Nanobody design against 3-isopropylmalate dehydratase from Aquificaceae

The site on this Aquificaceae 3-isopropylmalate dehydratase, possibly a single domain of the enzyme, posed a mixed chemical problem. Aromatic and aliphatic side chains lay among amides and charged groups, so a nanobody had to cover nonpolar surface without stranding polar atoms away from water.

Target sequence: MKVKGDVVKEILEELKSLPFVEEVYITSPREGADVGLLIKGRGKASERIHDINTAVNSVATSSDNPEEWVFVSWEWEEVEGR

Starting nanobody: DVQLVESGGGLVQPGGSLRLSCAASGDTSNILMMGWYRQAPGKQRELVATIRSDGRTNYADSVKGRFTISRDNAKNTVYLQMNSLRPEDTAVYYCNAARDSGYLVPPRYWGQGTLVTVSS

Predicted starting complex, target first:
Amino acid sequence: MKVKGDVVKEILEELKSLPFVEEVYITSPREGADVGLLIKGRGKASERIHDINTAVNSVATSSDNPEEWVFVSWEWEEVEGR
Amino acid sequence: DVQLVESGGGLVQPGGSLRLSCAASGDTSNILMMGWYRQAPGKQRELVATIRSDGRTNYADSVKGRFTISRDNAKNTVYLQMNSLRPEDTAVYYCNAARDSGYLVPPRYWGQGTLVTVSS
Repeated sequence: MKVKGDVVKEILEELKSLPFVEEVYITSPREGADVGLLIKGRGKASERIHDINTAVNSVATSSDNPEEWVFVSWEWEEVEGR
Repeated sequence: DVQLVESGGGLVQPGGSLRLSCAASGDTSNILMMGWYRQAPGKQRELVATIRSDGRTNYADSVKGRFTISRDNAKNTVYLQMNSLRPEDTAVYYCNAARDSGYLVPPRYWGQGTLVTVSS
């Protein structure tokens, strides 16, 4: 059984595996979330929201016990491509 | 939205059995998980059992070995078979569903509850 901090670490790894993500920082959570993230990467938020949510939720809701799920709020900052 | 309707509650003697049903309707696509919670008077609502869309199940320790959750995908219905009932199982039982609708926090839906009373 994982603690919430371990789930957050896995979420960060999953997000960093996305090809358009450059950096991910932990921030203050919003609107009742357990953790906040600032995600920096290439492209507009509207183009990335589905892939980001899919990556987050693949880890955040992986437990068979929903009381162990981690609720994430995230913000996006577009950065220049290489 | 998802609507959940429970049935099957009632009065039963200790050691008896009941089968609860929860029918889901509305936008039932992408349901991640359905389950049962219960709340006894003066207590917090507690998880009883869950079943994920892939069939994996989870049980509270207090009901493991006595309760079985199952799903009929054709009817969008989950069941809770409750055996070897004890007075401590007396509670209002609530059906719950979580759906993946693109939100970071999967929306949760609740039924109105069905009362189970275990008493001599």

Every structure described here, and every gain, loss or neutral effect, was a computational estimate rather than a measurement. Numbering is sequential along each chain and follows no antibody scheme. A script chose the mutations, and each candidate was built on and compared with the running best, initially a nanobody with no reliably modelled binding mode.

The first candidate carried M33A in CDR1, where Met33 had no assignable contacts. The mutation was predicted to be deleterious and was dropped. The binder still could not be placed reliably, leaving no structural explanation.

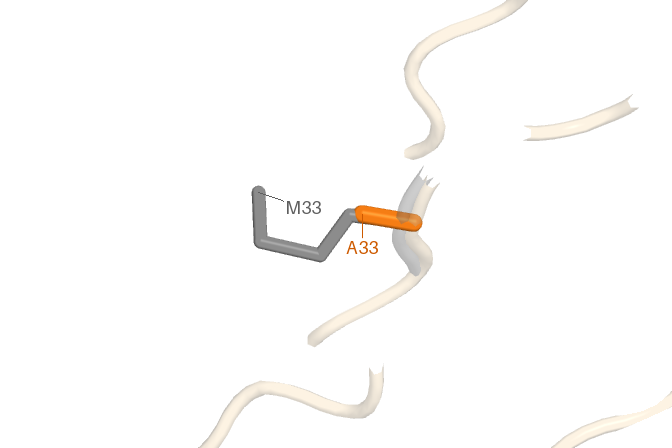
M33A, with the old binder laid onto the new pose, the old side chain gray and the new one orange; target residues, blue in close-ups, are too distant to be drawn. These views use one predicted model apiece and draw its polar contacts as dashes; the text follows the consensus of the predictions, so the two can differ.

Next, N58Y in CDR2 accompanied L104G and P106G in CDR3, again at positions without defined contacts. Together they were predicted to stabilize the complex, giving a new running best. A defined interface appeared: Tyr58 lay against target loop residues Asp64, Asn65 and Pro66, the Gly104 backbone hydrogen-bonded to target Asn53, and Gly106 grazed target Phe71. Added aromatic surface and a more flexible CDR3 may both have helped.

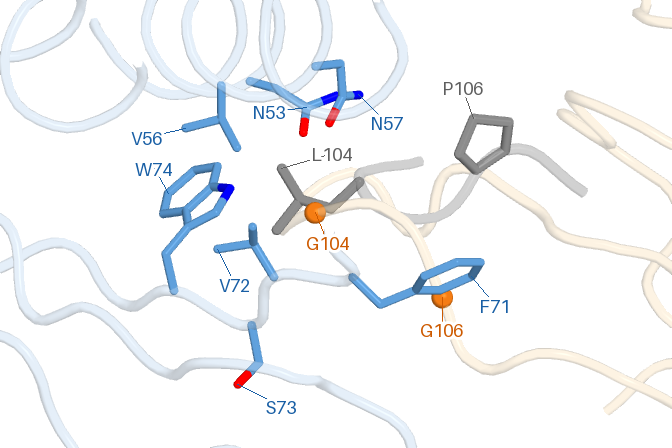
L104G and P106G near target Asn53, Asn57, Phe71 and Trp74.

R52G, Y58L and Y103F came together. In CDR2, Arg52 had hydrogen-bonded to target Thr61 and Ser63 and touched Trp69, while Tyr58 covered target Asp64 through Pro66. In CDR3, Tyr103 had contacted target Ile49 and paired backbones with Trp74. The set was predicted to be strongly deleterious and was discarded. No dependable binding mode remained, perhaps because several anchors changed at once.

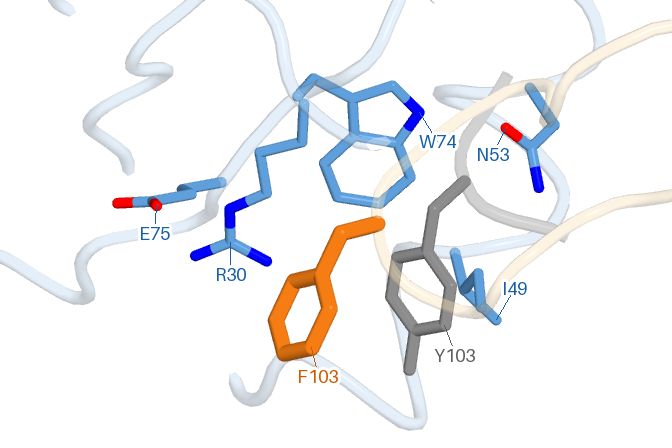
Y103F with target Arg30, Ile49, Asn53 and Trp74.

A98I enlarged a CDR3 alanine that rested on target Phe71. It was predicted to be beneficial and was kept. Ile98 reached both Trp69 and Phe71 of the target, suggesting that its branched hydrocarbon filled space beside the rings.

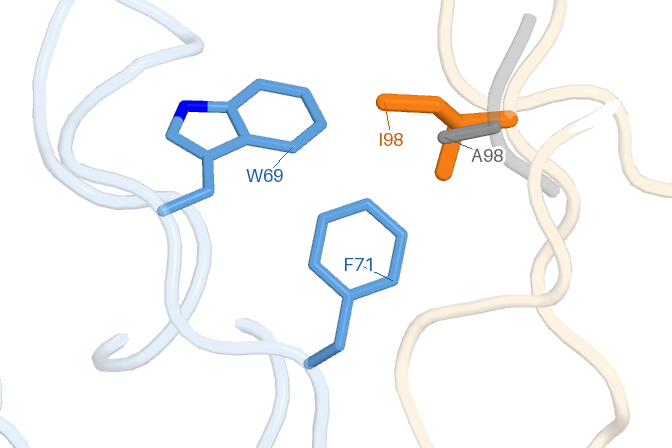
A98I beside target Trp69 and Phe71.

The following candidate combined Y58F, G102N and G104D. Tyr58 had by then added a hydrogen bond to target Asn65. In CDR3, Gly102 had skimmed target Ile49, Asn53 and Trp74, and the Gly104 backbone had bonded to Asn53. The combination was predicted to destabilize the complex severely and was rejected. The binder's placement became uncertain, possibly through loss of the hydroxyl or crowding where the glycines had been.

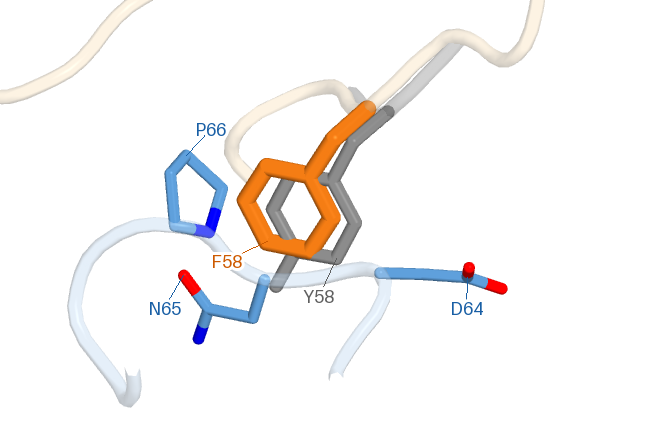
Y58F beside target Asp64, Asn65 and Pro66.

M33A was then tried again, with Met33 now lying against target Pro66 and Trp69. It was predicted to stabilize the complex and entered the running best. Ala33 retained the Trp69 contact, while binder framework residue Leu47 regained contact with Pro66. The smaller residue may have let the surfaces settle together, an advantage unavailable before a defined interface existed.

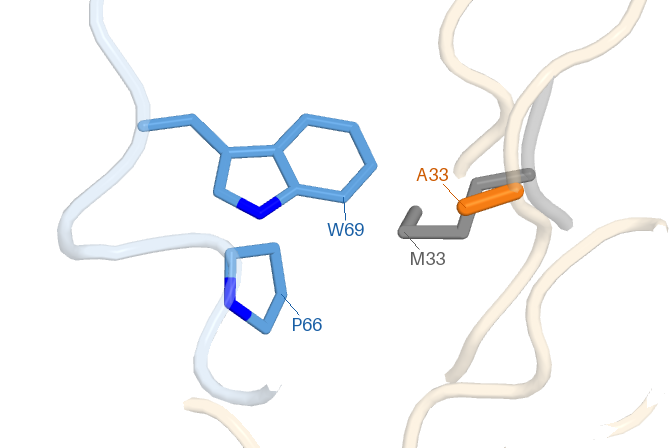
M33A beside target Pro66 and Trp69.

G104Y replaced the glycine whose backbone bonded to target Asn53. Predicted to be strongly deleterious, it was not retained. Tyr104 lay on target strand residues Val72 and Ser73, but its Asn53 bond disappeared, as did packing of binder Tyr37 on target Glu67 and binder Val105 on target Asn57. Accommodating the ring probably shifted the binder.

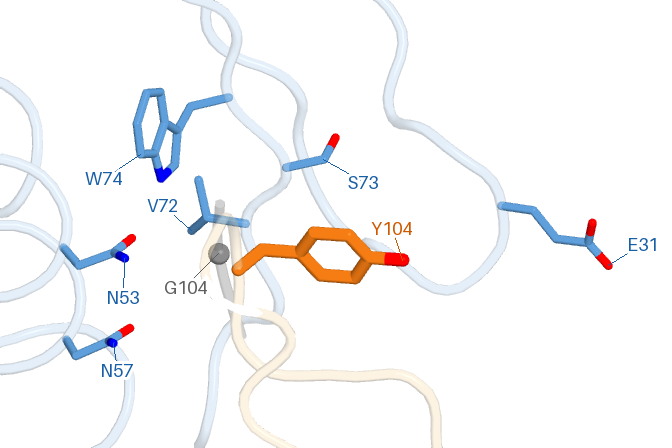
G104Y with target Asn53, Asn57, Val72 and Ser73.

D100N neutralized a CDR3 aspartate that hydrogen-bonded to target helix residues Asn53 and Asn57. It was predicted to destabilize the complex and was set aside. Asn100 only brushed those residues, suggesting that the carboxylate was the better partner in this loop arrangement.

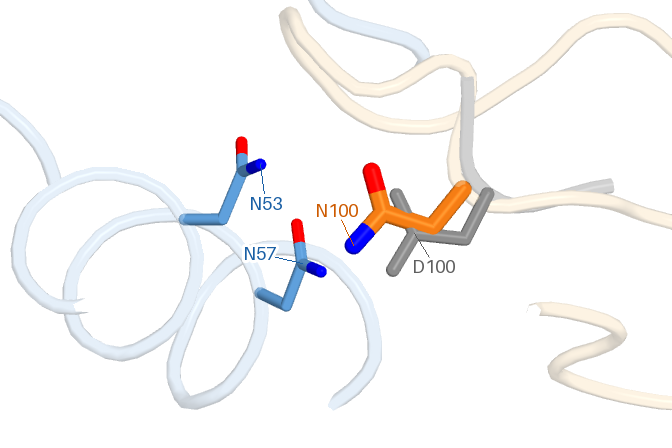
D100N beside target Asn53 and Asn57.

D100N and G104Y were next combined with P107V. Asp100 and Gly104 had bonded to the target helix, whereas Pro107 in CDR3 had no persistent contact. The trio was predicted to be beneficial and became the running best. Asn100 hydrogen-bonded to target Asn57, Tyr104 bonded to target Arg30 and lay against it and Ser73, and Val107 grazed target Phe71. The binder's Gly102 and Tyr103 backbones gained bonds to target Asn53 and Arg30, respectively. Removing proline may have let the loop accommodate two individually deleterious mutations, although P107V was never tested alone.

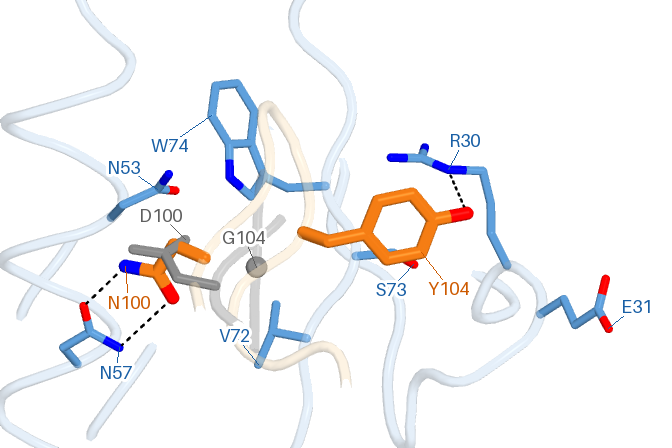
G104Y and D100N with target Arg30, Asn53, Asn57 and Ser73.

Y104K exchanged the ring contacting target Arg30 and Ser73 for a flexible cation. It was predicted to be neutral, and tyrosine stayed. Lys104 still touched Ser73 and hydrogen-bonded to the target Glu31 backbone, plausibly offsetting the loss of Arg30.

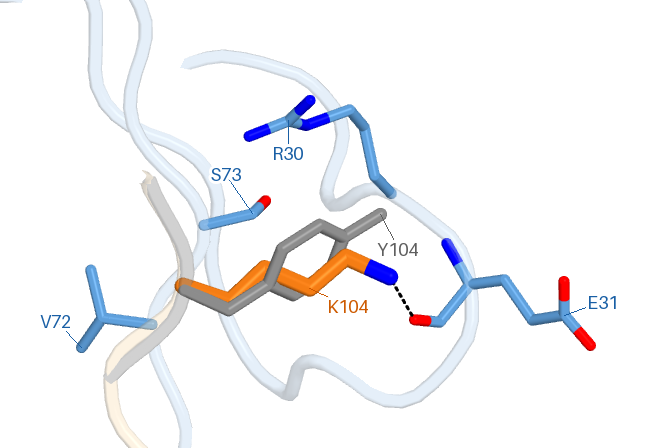
Y104K with target Arg30, Glu31, Val72 and Ser73.

Another candidate carried A33G, Y103P and R108S. Ala33 had touched target Trp69, and Tyr103 had nestled against target Ala45, Ile49 and Trp74. Arg108 in CDR3 had formed a salt bridge with target Glu67 and leaned on Phe71. These mutations were predicted to destabilize the complex greatly and were dropped. Gly33 and Ser108 made no lasting contacts, and Pro103 only skimmed the target strand. Proline lacks an amide hydrogen, which could explain the lost backbone pairing, but the cost could not be apportioned.

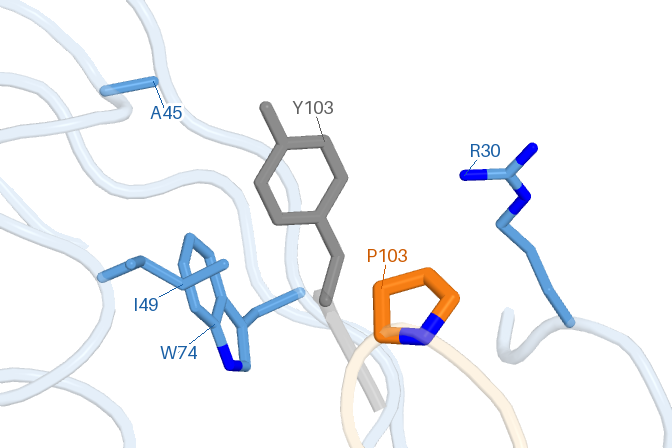
Y103P with target Arg30, Ala45, Ile49 and Trp74.

A33F, Y58L and R108V altered the binder's contacts with target Trp69, with Asp64 and Asn65, and with Glu67 and Phe71, respectively. The candidate was predicted to be highly deleterious and was discarded. Phe33 added target Pro66, but Leu58 and Val108 kept only packing on Asn65 and Phe71, and binder Tyr37 lost Glu67. Extra hydrophobic surface apparently could not replace the polar interactions.

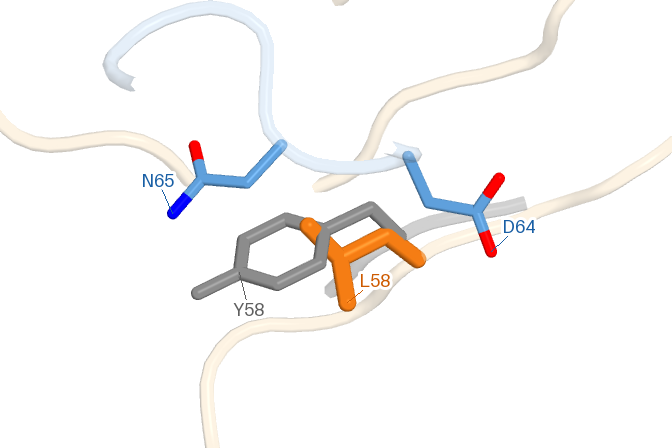
Y58L beside target Asp64 and Asn65.

R52N, I98V and Y103I shortened three side chains. Arg52 had bonded to the target backbone from Thr61 through Ser63, Ile98 had covered target Trp69 and Phe71, and Tyr103 had met target Ala45, Ile49 and Trp74. A large destabilization was predicted, so the running best stood. Val98 preserved its contacts, and Ile103 kept the backbone pairing but lost target Ala45 and Arg30. Asn52 made none of arginine's bonds. Reduced reach at positions 52 and 103 was a plausible cause.

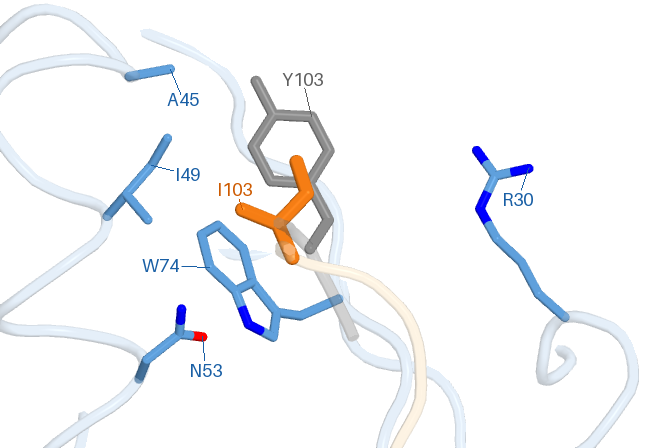
Y103I with target Arg30, Ala45, Ile49 and Trp74.

Y104W enlarged the ring that bonded to target Arg30 and touched Ser73. It was predicted to be deleterious and was left out. Trp104 contacted target Arg30, Glu31 and Ser73, but neither it nor the binder's Tyr103 backbone bonded to Arg30. Considered alongside lysine, this suggested that hydrogen bonding mattered more here than area.

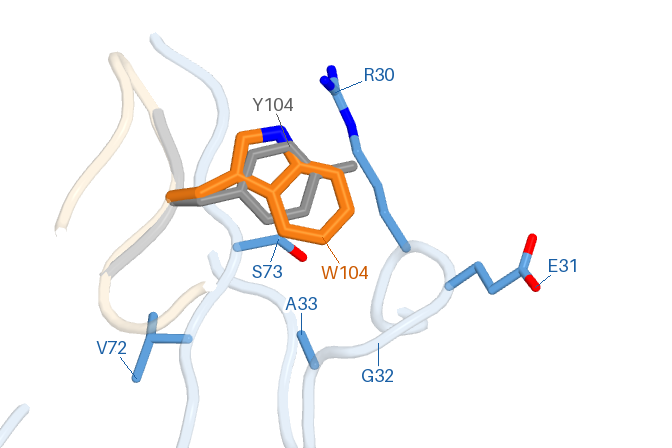
Y104W with target Arg30, Glu31 and Ser73.

L32N, T50M and G106P changed one residue in each CDR. Leu32 had rested on target Asn57 and Trp69, Thr50 on Pro66, and Gly106 lightly on Phe71. The set was predicted to destabilize the complex sharply and was rejected. Asn32 lost Trp69, Met50 kept Pro66, and Pro106 pressed on target Thr61 and Phe71, while binder Tyr37 lost target Glu67. Poorer hydrophobic cover and a stiffer CDR3 may both have contributed.

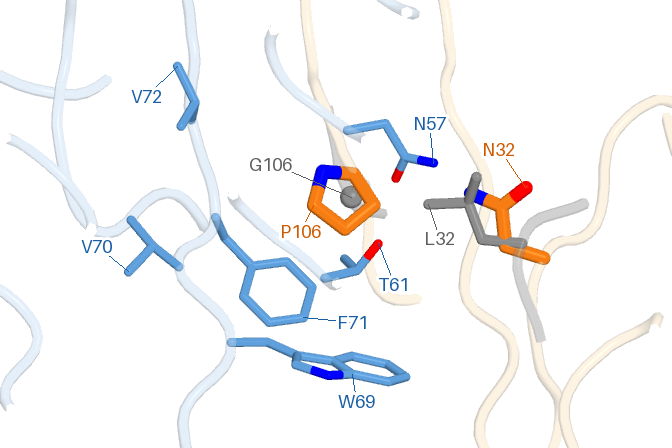
G106P and L32N with target Asn57, Thr61, Trp69 and Phe71.

G106P alone restored the starting proline where glycine grazed target Phe71. It was predicted to be deleterious, and glycine remained. Although Pro106 contacted target Thr61 and Phe71, binder Tyr103 and Tyr104 lost their bonds to target Arg30, and binder Ala33 lost target Trp69. Proline probably constrained the loop at its neighbours' expense.

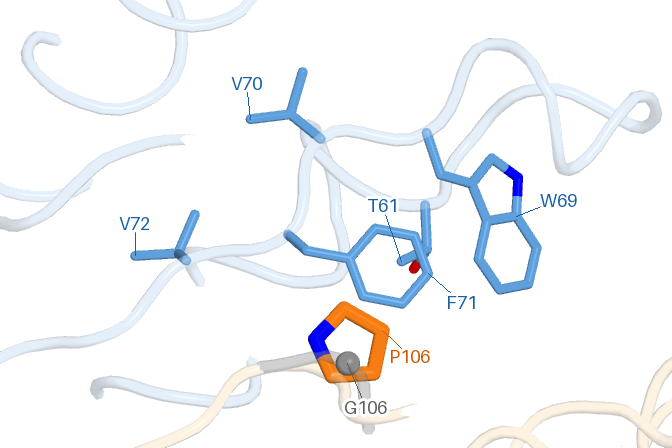
G106P with target Thr61, Trp69 and Phe71.

The best design overall carried M33A, N58Y, A98I, D100N, L104Y, P106G and P107V. It was predicted to form a far more stable complex than the starting nanobody, with a confidently modelled interface.

Final nanobody: DVQLVESGGGLVQPGGSLRLSCAASGDTSNILAMGWYRQAPGKQRELVATIRSDGRTYYADSVKGRFTISRDNAKNTVYLQMNSLRPEDTAVYYCNAIRNSGYYVGVRYWGQGTLVTVSS

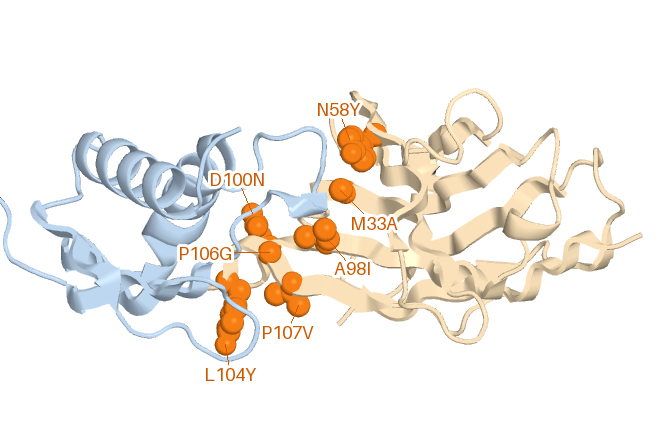
The final complex, with the target pale blue, the binder pale orange and side chains that differ from the start as orange spheres.

The predictions favored a CDR3 that paired with the target strand, joining the backbones of binder Tyr103 and Val105 to target Trp74 and Val72. Nonpolar cover came from an aromatic residue at binder position 103 against target Ala45, Ile49 and Trp74, a branched aliphatic at 98 against Trp69 and Phe71, and leucine at 32 with a small residue at 33 against Trp69.

Around that core, the models favored polar partners: binder Arg52 for the target's Thr61 to Ser63 backbone, Arg56 for target Asp64, Tyr58 for target Asn65, Asn100 for target Asn57, and Tyr37 and Arg108 for target Glu67. Binder position 104 accepted tyrosine or lysine, both able to hydrogen-bond, once Asn100 and Val107 were present. The predictions disfavored proline at 106, tryptophan at 104, and combinations that stripped Arg52, Tyr58, Tyr103 or Arg108 from the binder.